# Mutations in a nanobody against FMN-dependent NADH:quinone oxidoreductase

The target is an FMN-dependent NADH:quinone oxidoreductase from Actinomycetota.

Target sequence: MSYLLRVSVSLRGEKSWSLKLRDEFTEQFLAVHPGVEVRDRHTFPIPHLSLAEMVAGQTRVADQTPEQSAAFALGNELSEEVLNASAIVISTPMNNWGPPSSLKAWFDRIINSKTYYREIPALRGIPITFIVASGGIFSFGDTTKHDHLRPLLIECVTRLGADDYVFVNCDPTIPLDAKKLAPDAPESGYLRAQREIPPAAARIRK

Starting nanobody, numbered sequentially along the chain: QVQLQESGGGLVQPGGSLRLSCAASGTIVRNSSLGWYRQAPGKERELVASIFTSGSILYAESVEGRFTISRDNVKNTLYLQMNSLKPEDTAMYYCRDIRRNSWGQGTQVTVSS

In silico complex, binder last:
């Protein structure tokens, strides 16, 4: 095993429910995989994709000009982090029914000619854990029809060949943020998410 | 600095019981993710049982139903109760603070008739 890559999106820092769950996931992963490196990638403040970066990312590495190679430098760095990871955990809130803008910017850079044009797909056999927090309920019930985050996450990783991904769902967080519900209360979205962590971590044996 | 001291190992007959203790200092057992690991001769070190800050407990399949991990917050000590011991449980047993990657020195458990 090389490392666990932790891709994280949080403007709240240590107060983020998805980051608290990421830390619990990490501890359970490291219980089974002692000595594996943990590598962190924060998506904020990855900038939005420029035209030069888009053109360079669509150009096969062997065909890139020196100017395109320079424009692809961030995309290459982020792609190498993904290509060399043994497991990936992506922790994110929902923003406006979809991904935070910085998470989208990260995906814009890792979906490129280097990761797409491969005999063995980039994410084939790489276990991916999504930890998703939202203020309202989006992971179950009638409101799932308004969830545009989980379908996007699935499309992005499966386009790169992912065949092993699971979700840890922390919703709703509004009652927790308002302190109207304790995190360990029976109906807590956080407690439900905590119960999803052990099977998510335990499945990563390879 | 975390320090972990295992004790309670020894020689026991198959079917017997043993309780391992791990006295901790420099960390608070109630607030830590802790685990028991073992290494048999010629094998890699493997997880036996862990207890996390969330309260979740994980057991290896080979010990589930026979071993119980617990902690005593007053004594600041982690325990492993080992029942129905088998010869294949023979190993050096280690206590670990998972987040800090700190290990004890180990205590030998030998299951032999």

All structures and changes in binding are computational predictions, not measurements.

## CDR3 and the flanks of the site

The first variant combines R96K and R99S in the binder's CDR3. R96 hydrogen-bonds to the backbone of target L30 and rests against target P34, while R99 only grazes target E27. The pair is predicted to destabilize the complex severely, and no reliable binding mode emerges. Lysine keeps the charge but may not reproduce arginine's reach and hydrogen-bonding geometry, although R99S could also contribute.

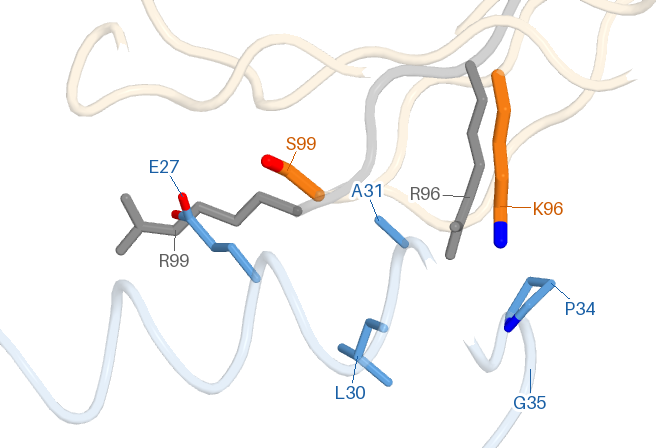
R96K and R99S near target E27, L30 and P34, with old side chains in gray, new ones in orange and target residues in blue. Here and below, any dashes link polar atoms that lie close in one sampled model; the discussion ignores those that don't recur across predictions.

S56R and R99H alter peripheral residues: S56 in CDR2 brushes target Q28 and P198, as R99 does target E27. Predicted binding is far weaker than for the starting design. The nanobody cannot be placed with confidence, and the faint original contacts do not explain so large a loss.

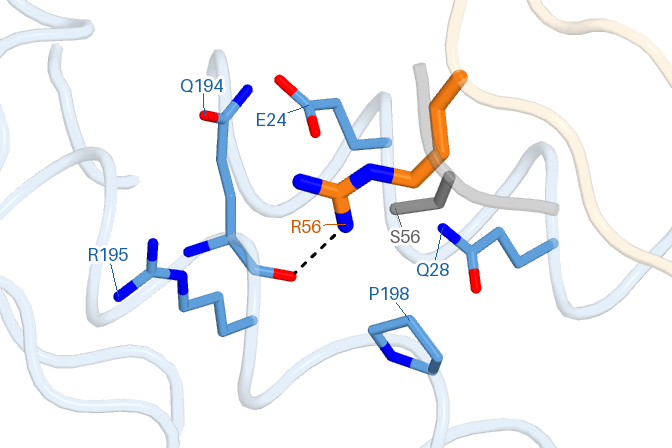
S56R beside target Q28, Q194 and P198.

L58W enlarges a CDR2 residue that makes marginal contact with target V32. This mutation is predicted to impair binding greatly, leaving no dependable pose. The bulky indole may be hard to accommodate at this edge of the site.

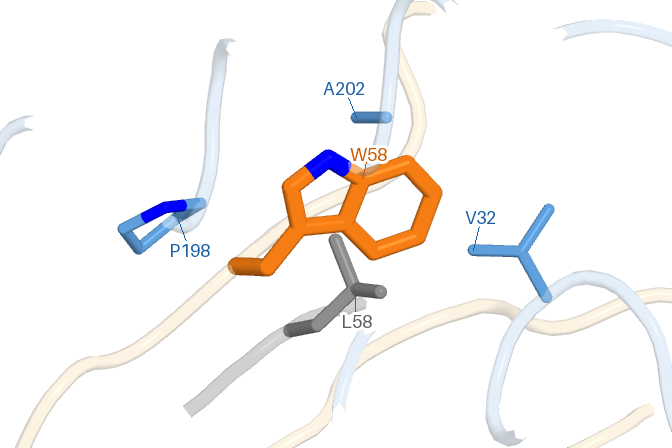
L58W with target V32, P198 and A202.

## The loops around target E27

S33P in CDR1 comes with T53K in CDR2. S33 hydrogen-bonds to target E27, a helical residue that T53 only just reaches. Predicted binding is much weaker, and the docking becomes uncertain. Proline removes the hydroxyl and constrains the backbone, which may outweigh any attraction between lysine and glutamate, but the two effects cannot be separated.

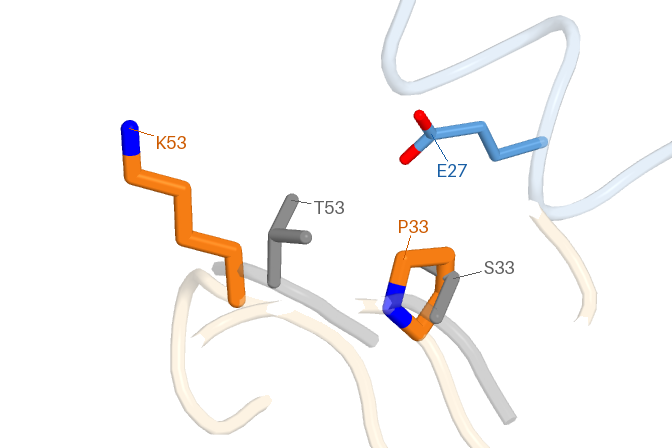
S33P and T53K around target E27.

T53S and R99I replace two residues that each skim target E27. Together they are predicted to stabilize the complex, and this variant becomes the incumbent. S53 now hydrogen-bonds to that glutamate through its backbone and its side chain, while I99 packs against it. Glutamate offers a carboxylate to hydrogen-bond donors and a short hydrocarbon stem to nonpolar groups, so either mutation could account for the gain.

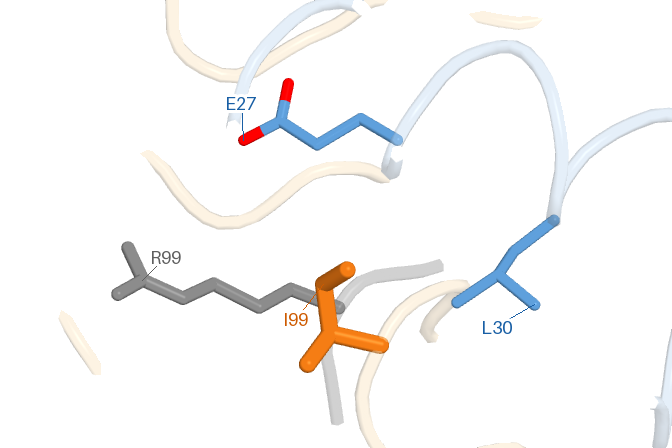
R99I next to target E27 and L30.

On this background, F52H and S53R change neighbors in CDR2. F52 lies across target E27, Q28 and A31, and S53 hydrogen-bonds to target E27. The variant is predicted to impair binding severely and yields no trustworthy pose. A smaller, polar ring probably covers the helix less well, and arginine may be too long for the space that serine occupies.

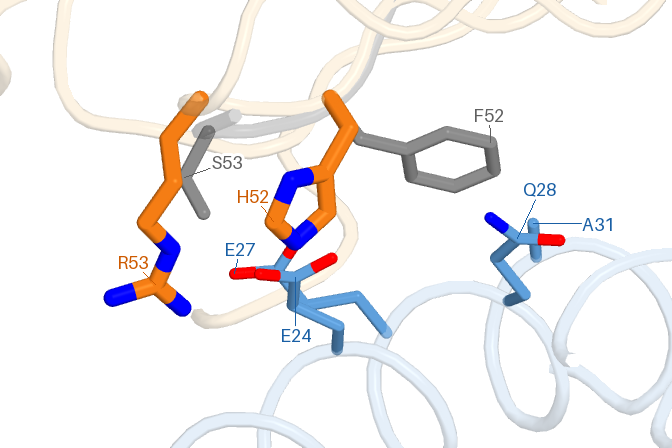
F52H and S53R, laid onto the incumbent's pose, near target E24, E27, Q28 and A31.

S53A removes only the hydroxyl from the serine that bonds to target E27. Predicted binding is far weaker. A53 scarcely reaches the glutamate and loses even the backbone hydrogen bond, and added packing of binder L47 against target V32 does not compensate. The hydroxyl appears both to engage the carboxylate and to hold the loop where its backbone can do the same.

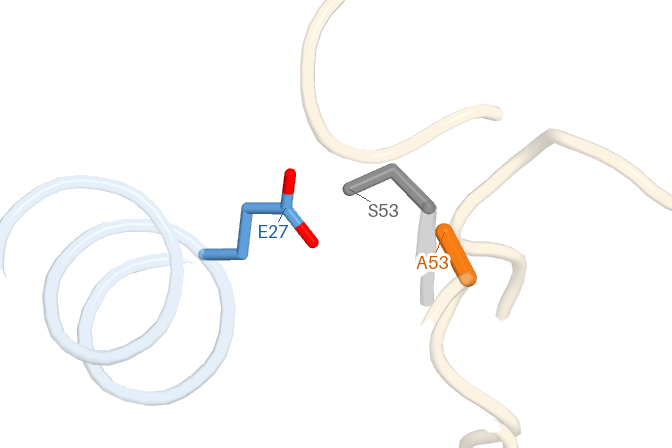
S53A facing target E27.

S33R places a long, positive side chain where serine hydrogen-bonds to and presses against target E27. The mutation is predicted to destabilize the complex greatly, with no well-defined arrangement of the partners. Although the charges are complementary, the position probably has too little room for arginine.

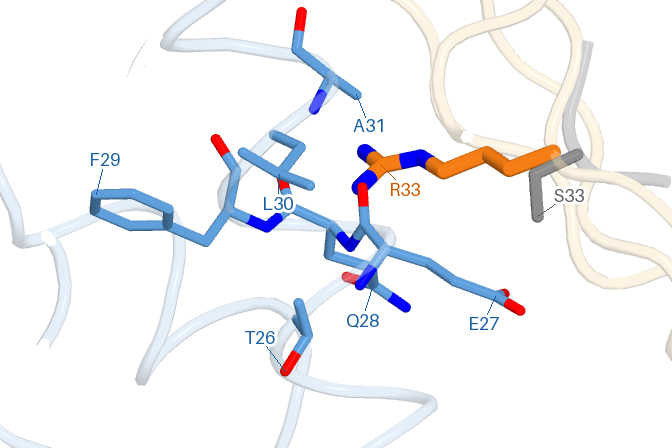
S33R, superimposed on the incumbent's pose, with target T26 through A31.

## CDR2 and its neighbors along the target helix

I57L exchanges one aliphatic isomer for another at a CDR2 position with no persistent target contact. Predicted binding is essentially unchanged, and the incumbent stays. L57 likewise makes no lasting contact, which plausibly explains the indifference.

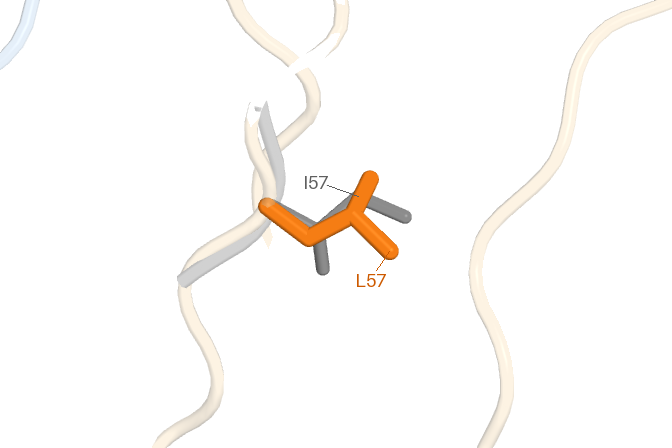
I57L, with no target residue close enough to be drawn.

S33H and S50L enlarge two serines. S33 bonds to and packs against target E27, whereas S50 lightly touches target A31. Predicted binding is much weaker, and no credible pose is found. Crowding against the helix is a reasonable inference, consistent with S33R, though either substitution could be responsible.

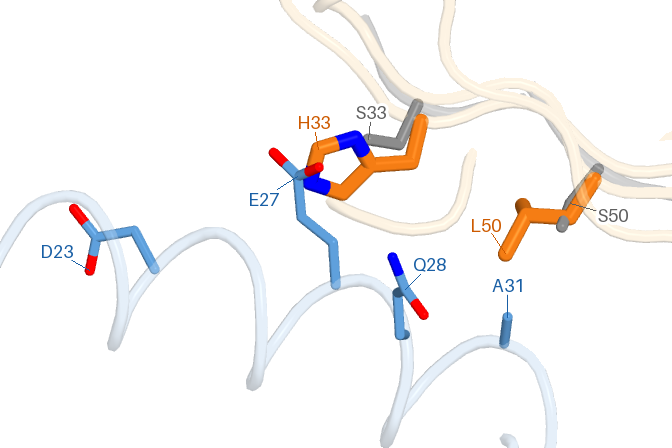
S33H and S50L, laid onto the incumbent's pose, near target D23, E27, Q28 and A31.

S54N introduces an amide where serine has only glancing contact with target E24 and Q194. It is predicted to improve binding and is carried forward. N54 hydrogen-bonds to target E24 and packs against it. The somewhat longer side chain seems to bring a donor within reach of this second glutamate, about one helical turn from target E27.

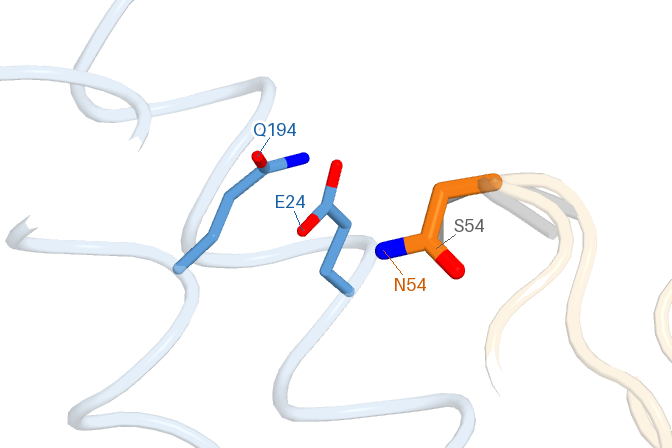
S54N with target E24 and Q194.

S56L and L58Q make one CDR2 position nonpolar and another polar. In the incumbent, S56 grazes target Q28, and L58 grazes target Q28 and V32. The pair is predicted to impair binding. L56 packs against target Q28, while Q58 only brushes target Q28 and P198. Elsewhere, binder S33 loses its packing against target E27, and S53 loses its backbone hydrogen bond to that residue. The new peripheral contact may therefore come at the cost of a shift at the center.

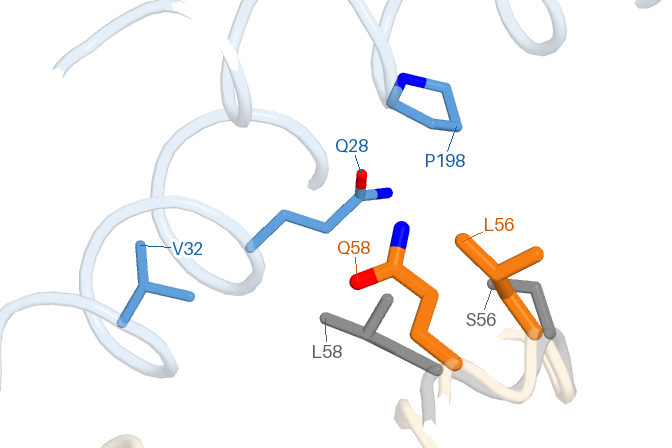
S56L and L58Q alongside target Q28, V32 and P198.

The next variant pairs S33A with I57L. By now S33 packs against target E27 without a hydrogen bond, and I57 still has no steady partner on the target. Predicted binding is stronger, and both mutations enter the incumbent. A33 keeps the packing, and L57 remains out of contact. Because I57L alone was neutral on an earlier background, S33A is the likelier cause. The contacts do not show why, but alanine may avoid the cost of burying a hydroxyl that no longer bonds to the target.

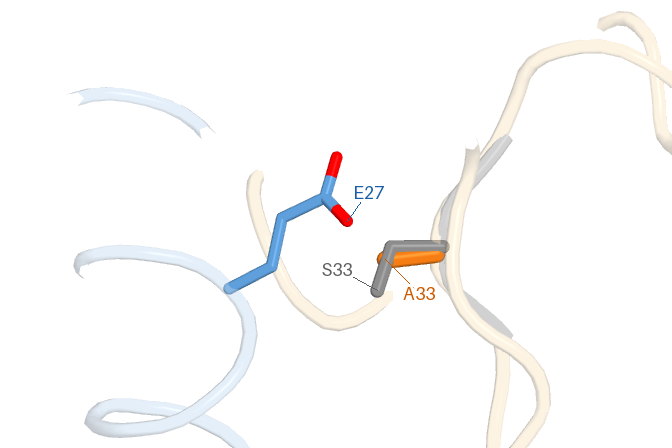
S33A against target E27.

A33D and L58F put a carboxylate where alanine rests on target E27 and an aromatic ring where leucine skims target Q28 and V32. The combination is predicted to destabilize the complex severely, leaving its geometry unresolved. Repulsion between aspartate and the target glutamate is a likely contributor, and the ring may add a steric problem like that suspected for L58W.

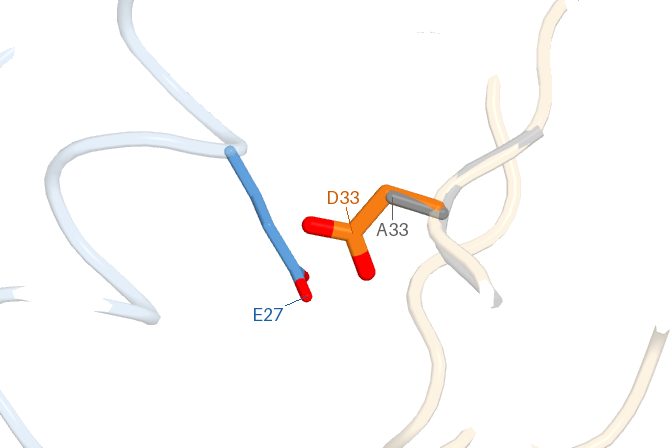
A33D, superimposed on the incumbent's pose, beside target E27.

## The target surface from E24 to P34

F52L substitutes an aliphatic side chain for the ring spanning target E27, Q28 and A31. Predicted binding is far weaker. L52 still meets target E27 and Q28 but no longer packs against A31, while binder Y37 gains contact with target P34. Hydrophobicity alone seems insufficient here, and the broad phenyl ring is probably needed to cover adjacent turns of the helix.

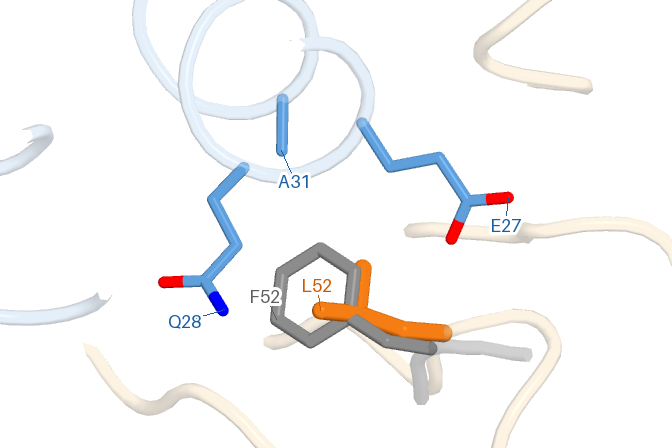
F52L over target E27, Q28 and A31.

S53I and N54R replace the CDR2 residues that hydrogen-bond to target E27 and E24, respectively. They are predicted to impair binding greatly. I53 retains the backbone bond and packs against target E27 but has no side-chain donor. R54 packs against target E24 and forms a salt bridge with it. Loss of the hydroxyl fits the S53A result, and a surface salt bridge may repay little of that cost, although the effect of N54R alone is unknown.

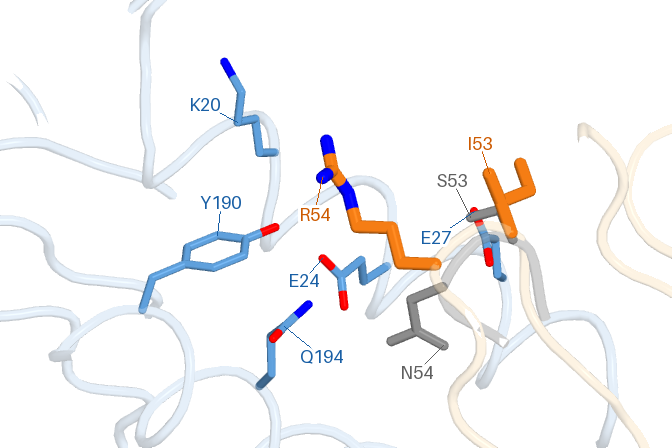
S53I and N54R near target K20, E24, E27 and Q194.

R96N and I98R alter CDR3 where the target helix gives way to a loop. R96 bonds to the backbone of target L30 and leans on P34, while I98 packs against target L30 and A31. Predicted binding is much weaker, with no reliable placement of the nanobody. Asparagine is probably too short to reach the backbone carbonyl, and arginine at position 98 brings charge onto a nonpolar patch. Either could explain the loss.

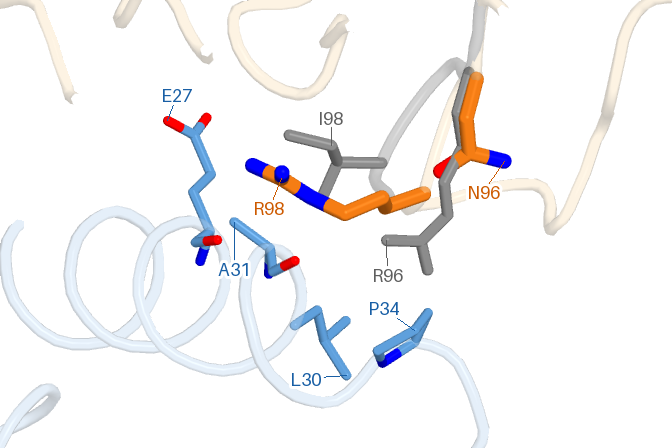
R96N and I98R, laid onto the incumbent's pose, with target E27, L30, A31 and P34.

## The interface as a whole

The best design carries S33A, T53S, S54N, I57L and R99I. Its interface is modelled with confidence, and its predicted binding is far stronger than that of the starting nanobody.

Final sequence: QVQLQESGGGLVQPGGSLRLSCAASGTIVRNSALGWYRQAPGKERELVASIFSNGSLLYAESVEGRFTISRDNVKNTLYLQMNSLKPEDTAMYYCRDIIRNSWGQGTQVTVSS

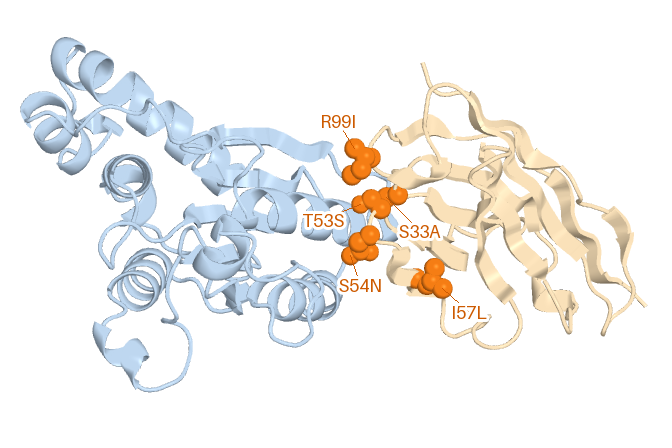
The final complex, with the target in pale blue, the binder in pale orange and side chains that differ from the start as orange spheres.

The predictions favor a binder that fits closely along the target helix from E24 to A31 and reaches P34 in the following loop. At the acidic end, they favor compact, neutral hydrogen-bond donors: serine at binder position 53 for target E27, and asparagine at 54 for target E24. Nonpolar packing surrounds these bonds, with a small alanine at 33 against target E27, isoleucine at 99 against target T26 and E27, and phenylalanine at 52 across target E27, Q28 and A31. Single mutations give the clearest support for F52, S53 and N54.

At the other end, the favored design keeps R96 for the backbone of target L30 and for P34, and hydrophobic I98 for target L30 and A31, though both were changed only in paired mutations. The framework also takes part, through residues that were never varied: Y37 hydrogen-bonds to the backbone of target A31, L47 packs against the same residue, and W103 rests on target P34.

The predictions disfavor bulk or charge at binder position 33, loss of the phenyl ring at 52, loss of the hydroxyl at 53 and, less certainly, replacing the leucine at 58. Position 57 accepts either isoleucine or leucine. Despite the target's glutamates, every variant that introduces arginine or lysine is predicted to bind much more weakly, which suggests that close fit and well-placed donors matter more here than opposite charge.